# Mutating a helical minibinder against bacterial peptide deformylase

Target, bacterial peptide deformylase: MSILPVLQEPDARLRQISQSMGIVDDHVRTQIRDMQDTLQDQKGLALAAPQVNILKRMVVYDQQLLFPDKDIDPAERFLCMINPVIEKKSEDTYDLEEGCLSVPELRVNVARAQTIQVTFLTPDGHKKTIQATDLFAVCIQHEIDHLDGVLMIDYLSPLKKNIAQRKLLKIKRSQQEDS

Starting minibinder, 77 residues: MDELDKEIKKLVREMSDPAAFRVQQLYFEFKKKGNDPDELIEKLSEFKESTDDEGSDEDFEVLIRLIEYVKSLSKKQ

Here is the predicted structure of the unmutated complex.
């Protein structure tokens, strides 16, 4: 189990479209476990594979952080969605000050569908369709955007996006100089 | 309530991602359950206690400020 480097904007690899997956083999299972370890280490709610330079359509979620009021079996702590597709979106929206491991120090207010229906494969090959609401629905939409090379800053006006990207470059340079 | 919404959005920007998401989750539950400030204070206090063990001083201090703010709003009524 290893902690994978998380890519930070600006980074062109974050803009690539992730590939649909067929069979989940032992190599992919190792990647999923590494993503889970990385997510836990970073204390994030969710992590999409392209954020760790894996161009596959898979996302992991920390259910203990997403559902803190539920008694989540530790063996079921992490959910993995493979090839997730949103089938339906509500017209009602849920506004969140979103954060992202790949967009450090920034929050972006994004209105997302409050309820979605999503279809995905589990790592063991079972197809599931679920309805997600509120924070979980926001997380799923945020992570599917990553699979399509879309970041939360893309929802800002062109001027605000440019300011955000310049700030992110400055942050990234500062981290490289702090050694 | 507009004031609380603004304060929540301001304060979560000072927090770590997991703490910011949890606070926003608690706030949305508060709004869905009829804006009971005592319930929000209770839930925020429970969360604050859990962050004390993790050693995140910034999140802990922001939670103290938020709880005090919510208390001040309920006393004005």
């Amino acid at each position: 189990m290893s902690i994978l480097p998380v890519l930070q904007e600006p980074d062109a690899r974050l803009r690539q479209i992730s590939q649909s997956m067929g069979i989940v083999d032992d190599h992919v299972r190792t990647q999923i476990r590494d993503m889970q370890d990385t997510l836990q280490d970073q204390k994030g709610l969710a992590l999409a594979a392209p954020q760790v330079n894996i161009l596959k359509r898979m996302v992991v979620y920390d259910q203990q952080l997403l559902f803190p009021d539920k008694d989540i079996d530790p063996a079921e702590r992490f959910l993995c969605m493979i090839n997730p597709v949103i089938e339906k979106k509500s017209e009602d929206t849920y506004d969140l000050e979103e954060g992202c491991l790949s967009v450090p120090e920034l929050r972006v207010n994004v209105a997302r569908a409050q309820t979605i229906q999503v279809t995905f494969l589990t790592p063991d090959g079972h197809k599931k369709t679920i309805q997600a609401t509120d924070l979980f629905a926001v997380c799923i939409q945020h992570e599917i955007d990553h699979l399509d090379g879309v970041l939360m800053i893309d929802y800002l006006s062109p001027l605000k996006k440019n300011i955000a990207q310049r700030k992110l470059l400055k942050i990234k340079r500062s981290q490289q100089e702090d050694s | 309530m507009d004031e609380l919404d603004k304060e929540i959005k301001k304060l979560v920007r000072e927090m770590s991602d997991p703490a910011a998401f949890r606070v926003q989750q608690l706030y949305f539950e508060f709004k869905k359950k009829g804006n009971d400030p005592d319930e929000l204070i209770e839930k925020l206090s429970e969360f604050k206690e859990s962050t004390d063990d993790e050693g995140s001083d910034e999140d802990f201090e922001v939670l103290i400020r938020l709880i005090e703010y919510v208390k001040s709003l309920s006393k004005k009524q």

The site combined hydrophobic target residues (L45, P68, Y94, L96, L135) with charged ones (D69, E97, R107, D134). The binder initially met it mainly through helix 2, with help from helix 1 and the loop between them. None of these binders was made or assayed, so every structure and outcome here is a computed prediction.

Each variant was compared with the parent sequence, the best design up to that point. Mutated positions always belong to the binder.

## R to I at position 13, F to W at position 28

These two mutations left predicted affinity essentially unchanged. In helix 1, I13 still lay against target R107 but lost arginine's salt bridge to E97. In helix 2, W28 kept the contact with target Y94, reached Q114 and hydrogen-bonded to D134. The gain and loss may have cancelled, and neither mutation was kept.

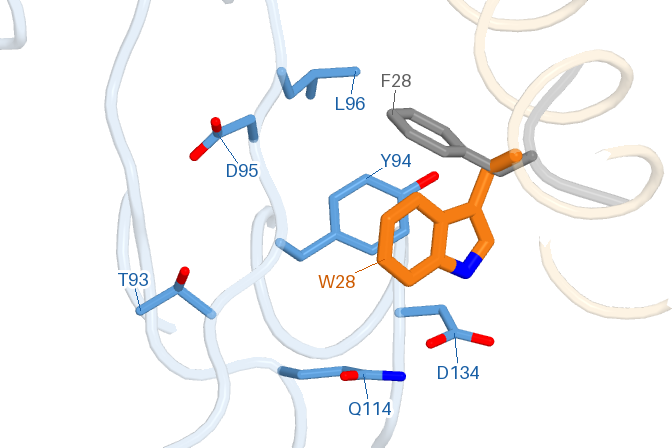
F to W at position 28 near target Y94, Q114 and D134, with the old side chain gray, the new one orange and target residues blue. Here and below, any dashes link polar atoms that lie close in one sampled model; the text follows the consensus of the predictions, so the two can differ.

## V to I at position 12, R to Y at position 22, S to R at position 50

This variant was predicted to bind far more tightly. I12 stayed against target E97 and added a backbone hydrogen bond to R107. Y22 gave up a salt bridge to target D69 but still packed on P68, a proline well suited to an aromatic ring. In helix 3, where serine had made no lasting contact, R50 reached target P68 and D69 and hydrogen-bonded to the P68 backbone.

Recruiting helix 3 plausibly helped, though no mutation could be credited alone. All three entered the parent sequence.

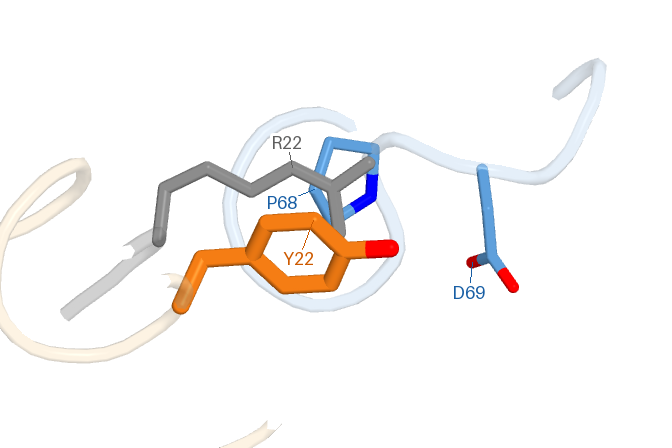
R to Y at position 22, beside target P68 and D69.

## I to L at position 12, Y to H at position 22

The pair underperformed in silico and was dropped. L12 kept the backbone bond to target R107 but left E97. H22 retained target P68, packed on L66 and L135, and hydrogen-bonded to the backbone of L65 and L66. Meanwhile, binder Q25 lost its hydrogen bond to target Y94, so the richer contacts at position 22 came with losses elsewhere.

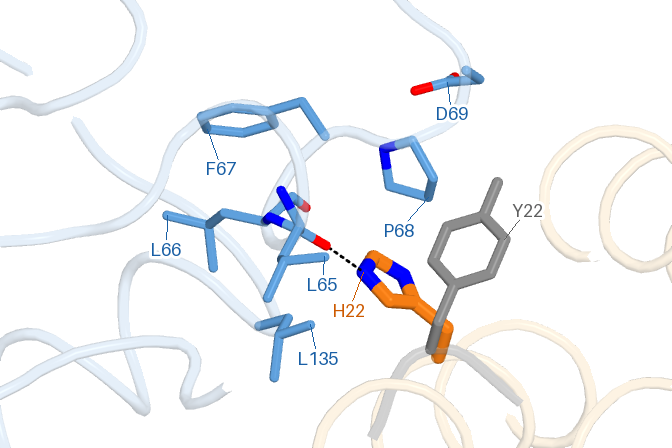
Y to H at position 22, with target L65, L66, P68 and L135.

## P to G at position 18

Glycine here was expected to reduce affinity sharply, and the parent sequence stood. Near the start of helix 2, P18 had packed against target L45 and L65; without it, no reliable bound arrangement emerged. Glycine removes a hydrophobic ring and loosens the backbone, and either effect could have contributed.

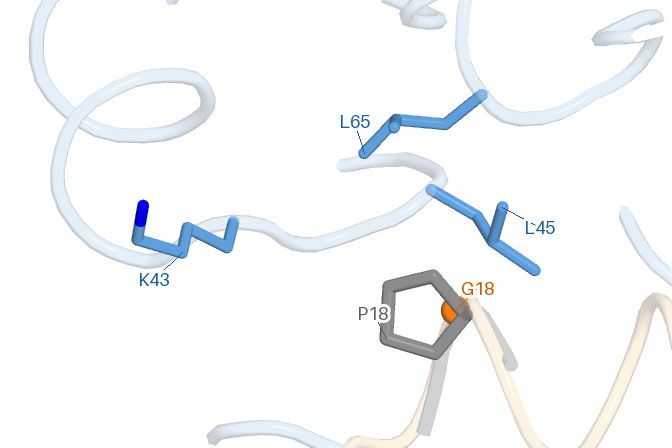
P to G at position 18, near target K43, L45 and L65.

## R to E at position 13, M to E at position 15, F to R at position 47

By the score, this variant was far inferior, and it was discarded. R13 had only grazed target R107, the backbone of loop residue M15 had hydrogen-bonded to R107, and F47 in helix 3 had rested on target P68. The mutated binder could not be placed with confidence. Replacing hydrophobic side chains with charges may have disturbed the fold or the interface, but the cause was not isolated.

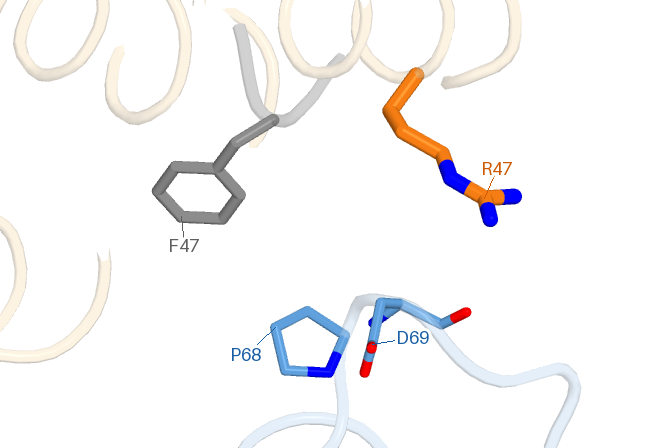
F to R at position 47 near target P68 and D69, with the variant laid onto the parent's pose.

## K to S at position 32

Predicted binding hardly moved. K32 in helix 2 had formed a salt bridge with target D134, whereas the short serine made no steady contact. That ion pair apparently contributed little, as is common for exposed ones. The parent sequence kept its lysine.

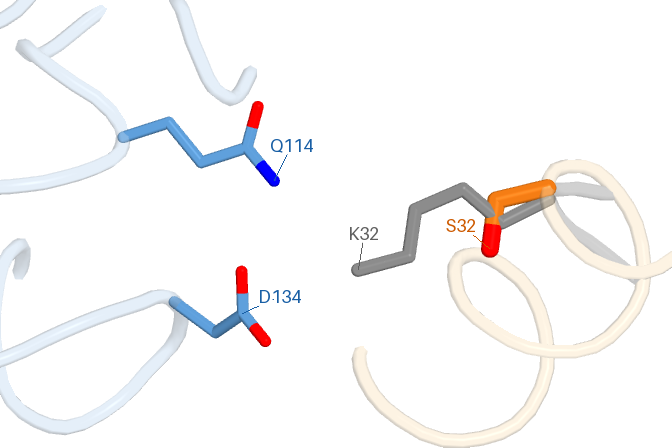
K to S at position 32, near target Q114 and D134.

## Q to H at position 25

Histidine was expected to enhance affinity, and it was carried forward. Like glutamine, it hydrogen-bonded to target Y94 and packed against D134 and L135, although a bond to the L135 backbone disappeared. Elsewhere, binder F21 shifted from target E98 and G99 toward V138, and binder R13 regained its salt bridge to E97. The flat, less flexible ring may have seated helix 2 better while preserving the bond to Y94.

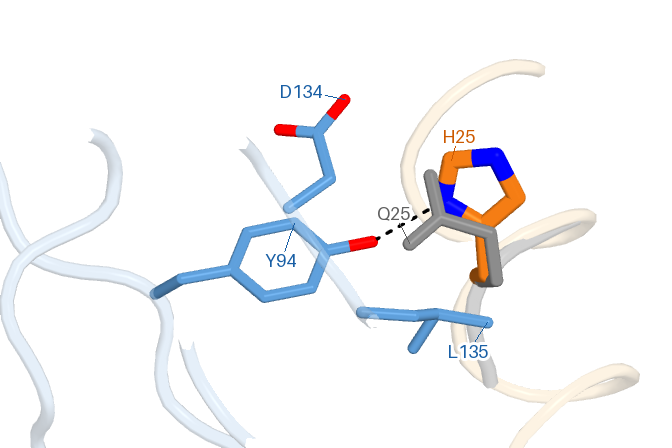
Q to H at position 25, among target Y94, D134 and L135.

## F to L at position 21

Leucine performed about as well as phenylalanine in silico and was not adopted. F21, in helix 2, had lain against target L45, L96, L135 and V138, while L21 reached only L96 and L135. A smaller hydrophobic side chain seemed sufficient for this greasy patch.

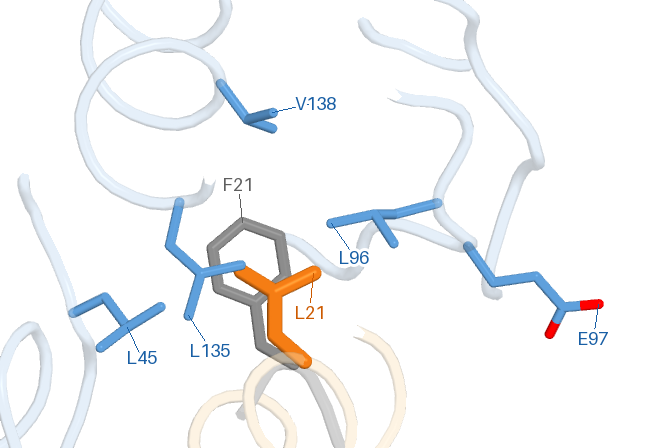
F to L at position 21, facing target L45, L96, L135 and V138.

## D to L at position 17, P to G at position 18

This combination was predicted to bind more weakly and was set aside. At the start of helix 2, D17 had made a salt bridge to target R107 and a hydrogen bond to the C100 backbone. Leucine could make neither, and instead packed along target G99, C100 and L101. G18 scarcely reached target L45. Because glycine had already been costly alone, the effect of L17 remained unclear.

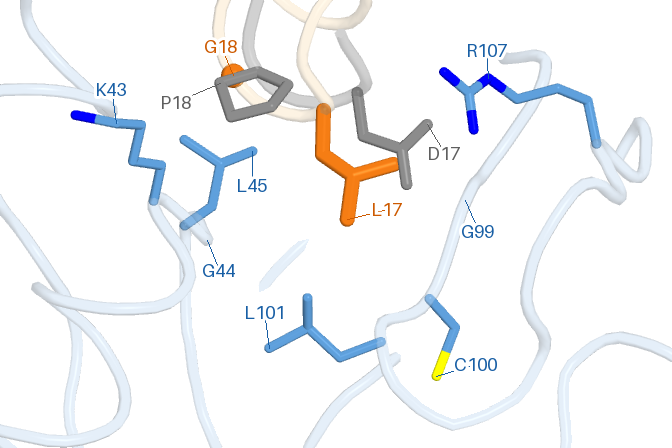
D to L at position 17 and P to G at position 18, with target L45, G99, C100, L101 and R107.

## I to R at position 12, F to Y at position 21

A large drop in predicted affinity followed, and both mutations were rejected. R12 kept the backbone bond to target R107 and even added a salt bridge to E97. Y21 hydrogen-bonded to the target G99 backbone and kept L45 and L135, but left L96 and V138. The hydroxyl may have drawn the ring out of its hydrophobic seat, although R12 could equally have been responsible.

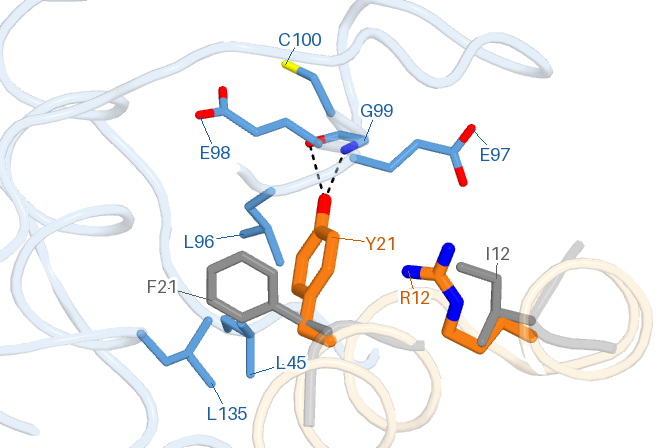
F to Y at position 21 and I to R at position 12, with target L45, L96, E97, G99 and L135.

## F to V at position 28, E to K at position 29

Together these outperformed the parent sequence in silico and became part of it. V28 still packed on target Y94, suggesting that an aromatic ring was unnecessary. Next along helix 2, E29 had placed a negative charge near target D134, and lysine turned that repulsion into a salt bridge. Binder S16 also gained a backbone hydrogen bond to target R107. Charge reversal was the likelier explanation, but it was never tried alone.

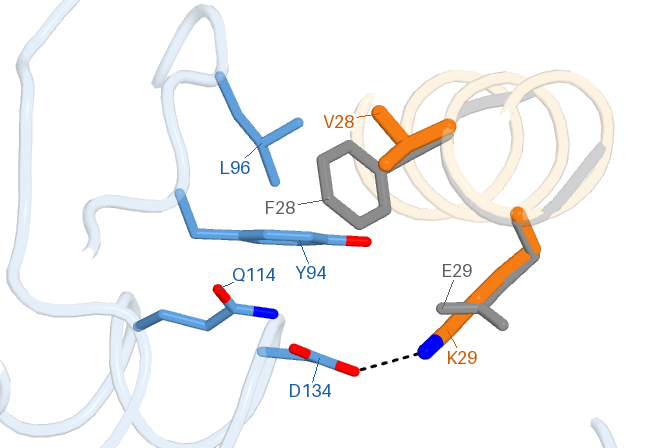
F to V at position 28 and E to K at position 29, near target Y94 and D134.

## P to G at position 18, K to V at position 29, K to R at position 43

This variant was modelled as a weaker binder and was not retained. G18 lost most of proline's contact with target L45, and V29 gave up the salt bridge to D134. Binder position 43, in helix 3, made no steady contact as either lysine or arginine. The first two changes were thus the more plausible causes.

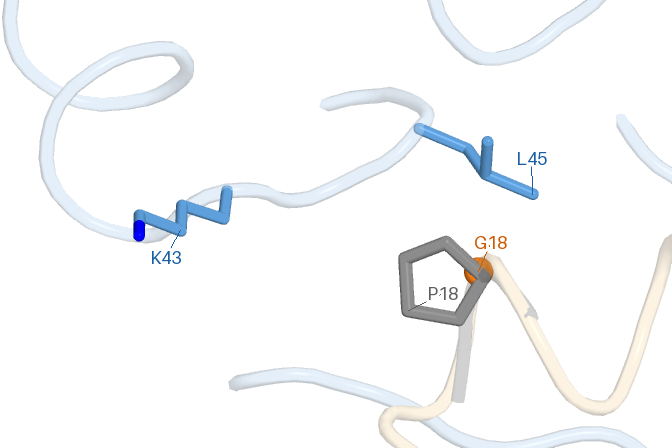
P to G at position 18, beside target K43 and L45.

## S to T at position 16, T to S at position 51, E to D at position 54

These conservative mutations lowered predicted affinity, leaving the parent sequence in place. In the loop, T16 only brushed target R107, losing serine's backbone hydrogen bond. In helix 3, position 51 stayed off the interface, and D54 lost glutamate's marginal contact with target Q64. Binder F21 also slipped from target L96 and V138. Threonine's branch may have altered the loop, though the helix 3 changes could not be excluded.

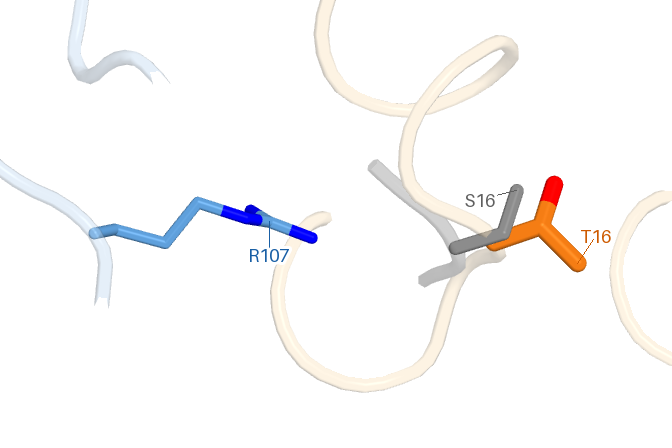
S to T at position 16, near target R107.

## F to G at position 21

Removing this side chain was expected to reduce affinity, so phenylalanine stayed. Of the target's L45, L96, L135 and V138, glycine retained just a faint contact with L135. Since leucine had been tolerated, the loss probably reflected an unfilled hydrophobic patch, perhaps with a less stable helix.

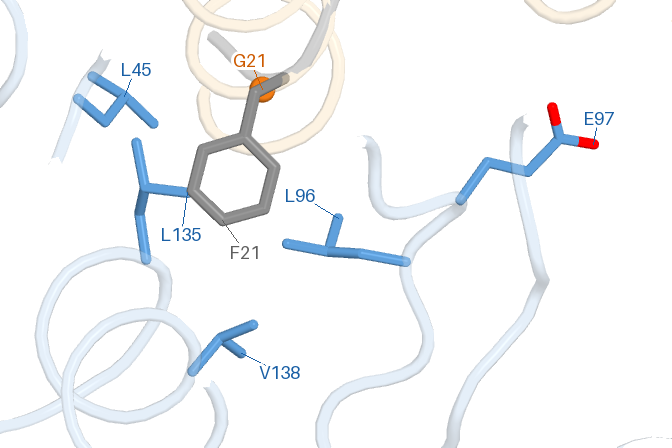
F to G at position 21, facing target L45, L96, L135 and V138.

## M to Q at position 15

Glutamine was predicted to bind much more weakly and was not kept. The backbone hydrogen bonds from binder positions 15 and 16 to target R107 both vanished, and binder F21 moved off target L96 and V138. Methionine had bonded through its backbone, so direct contacts did not explain the side-chain preference. It may have held the loop in shape, which would also fit the poor result of the variant containing E15.

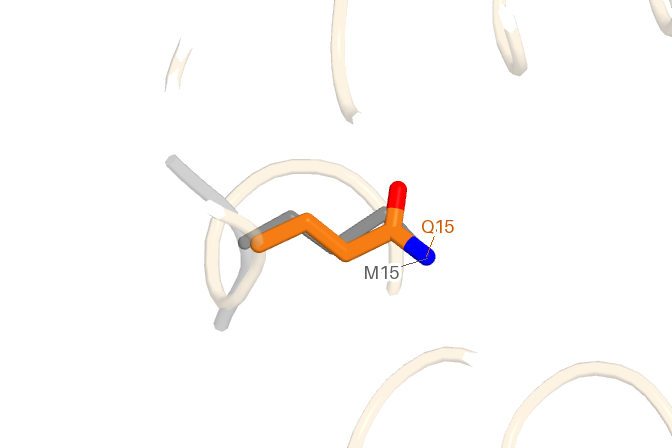
M to Q at position 15, with no target residue close enough to be drawn.

## The resulting design and what the target wants

Best design overall: MDELDKEIKKLIREMSDPAAFYVQHLYVKFKKKGNDPDELIEKLSEFKERTDDEGSDEDFEVLIRLIEYVKSLSKKQ

It carried I12, Y22, H25, V28, K29 and R50, had a confidently modelled interface, and was predicted to bind far more tightly than the starting binder.

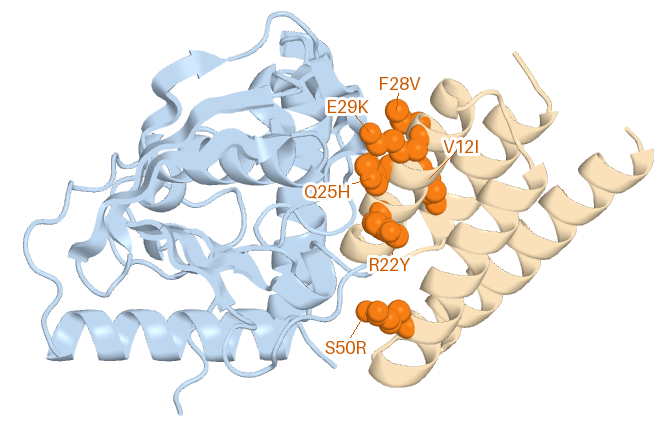
The final complex, with the target pale blue, the binder pale orange and side chains that differ from the start as orange spheres.

The predictions favored a hydrophobic center on helix 2, with binder P18 against target L45 and phenylalanine or leucine at position 21 against L96 and L135. They preferred histidine to glutamine at position 25, bonded to target Y94, while valine sufficed at 28. Binder Q24, never varied, held target L96 and E97.

On one flank, the favored design presented the backbone of I12, M15 and S16 and the carboxylate of D17 to target R107. On the other, binder Y22 and F47 covered target P68, and R50 bonded to the P68 and K70 backbone and paired with D71. Lysine at 29 complemented target D134, whereas K32 was dispensable. Support for I12, Y22, V28, K29 and R50 came only from combined mutations.

The predictions argued against glycine at 18 or 21, against polar replacements for M15 and, less directly, against an acid near target D134. Added hydrogen bonds or salt bridges were no guarantee of better predicted binding, particularly when hydrophobic packing was lost alongside them.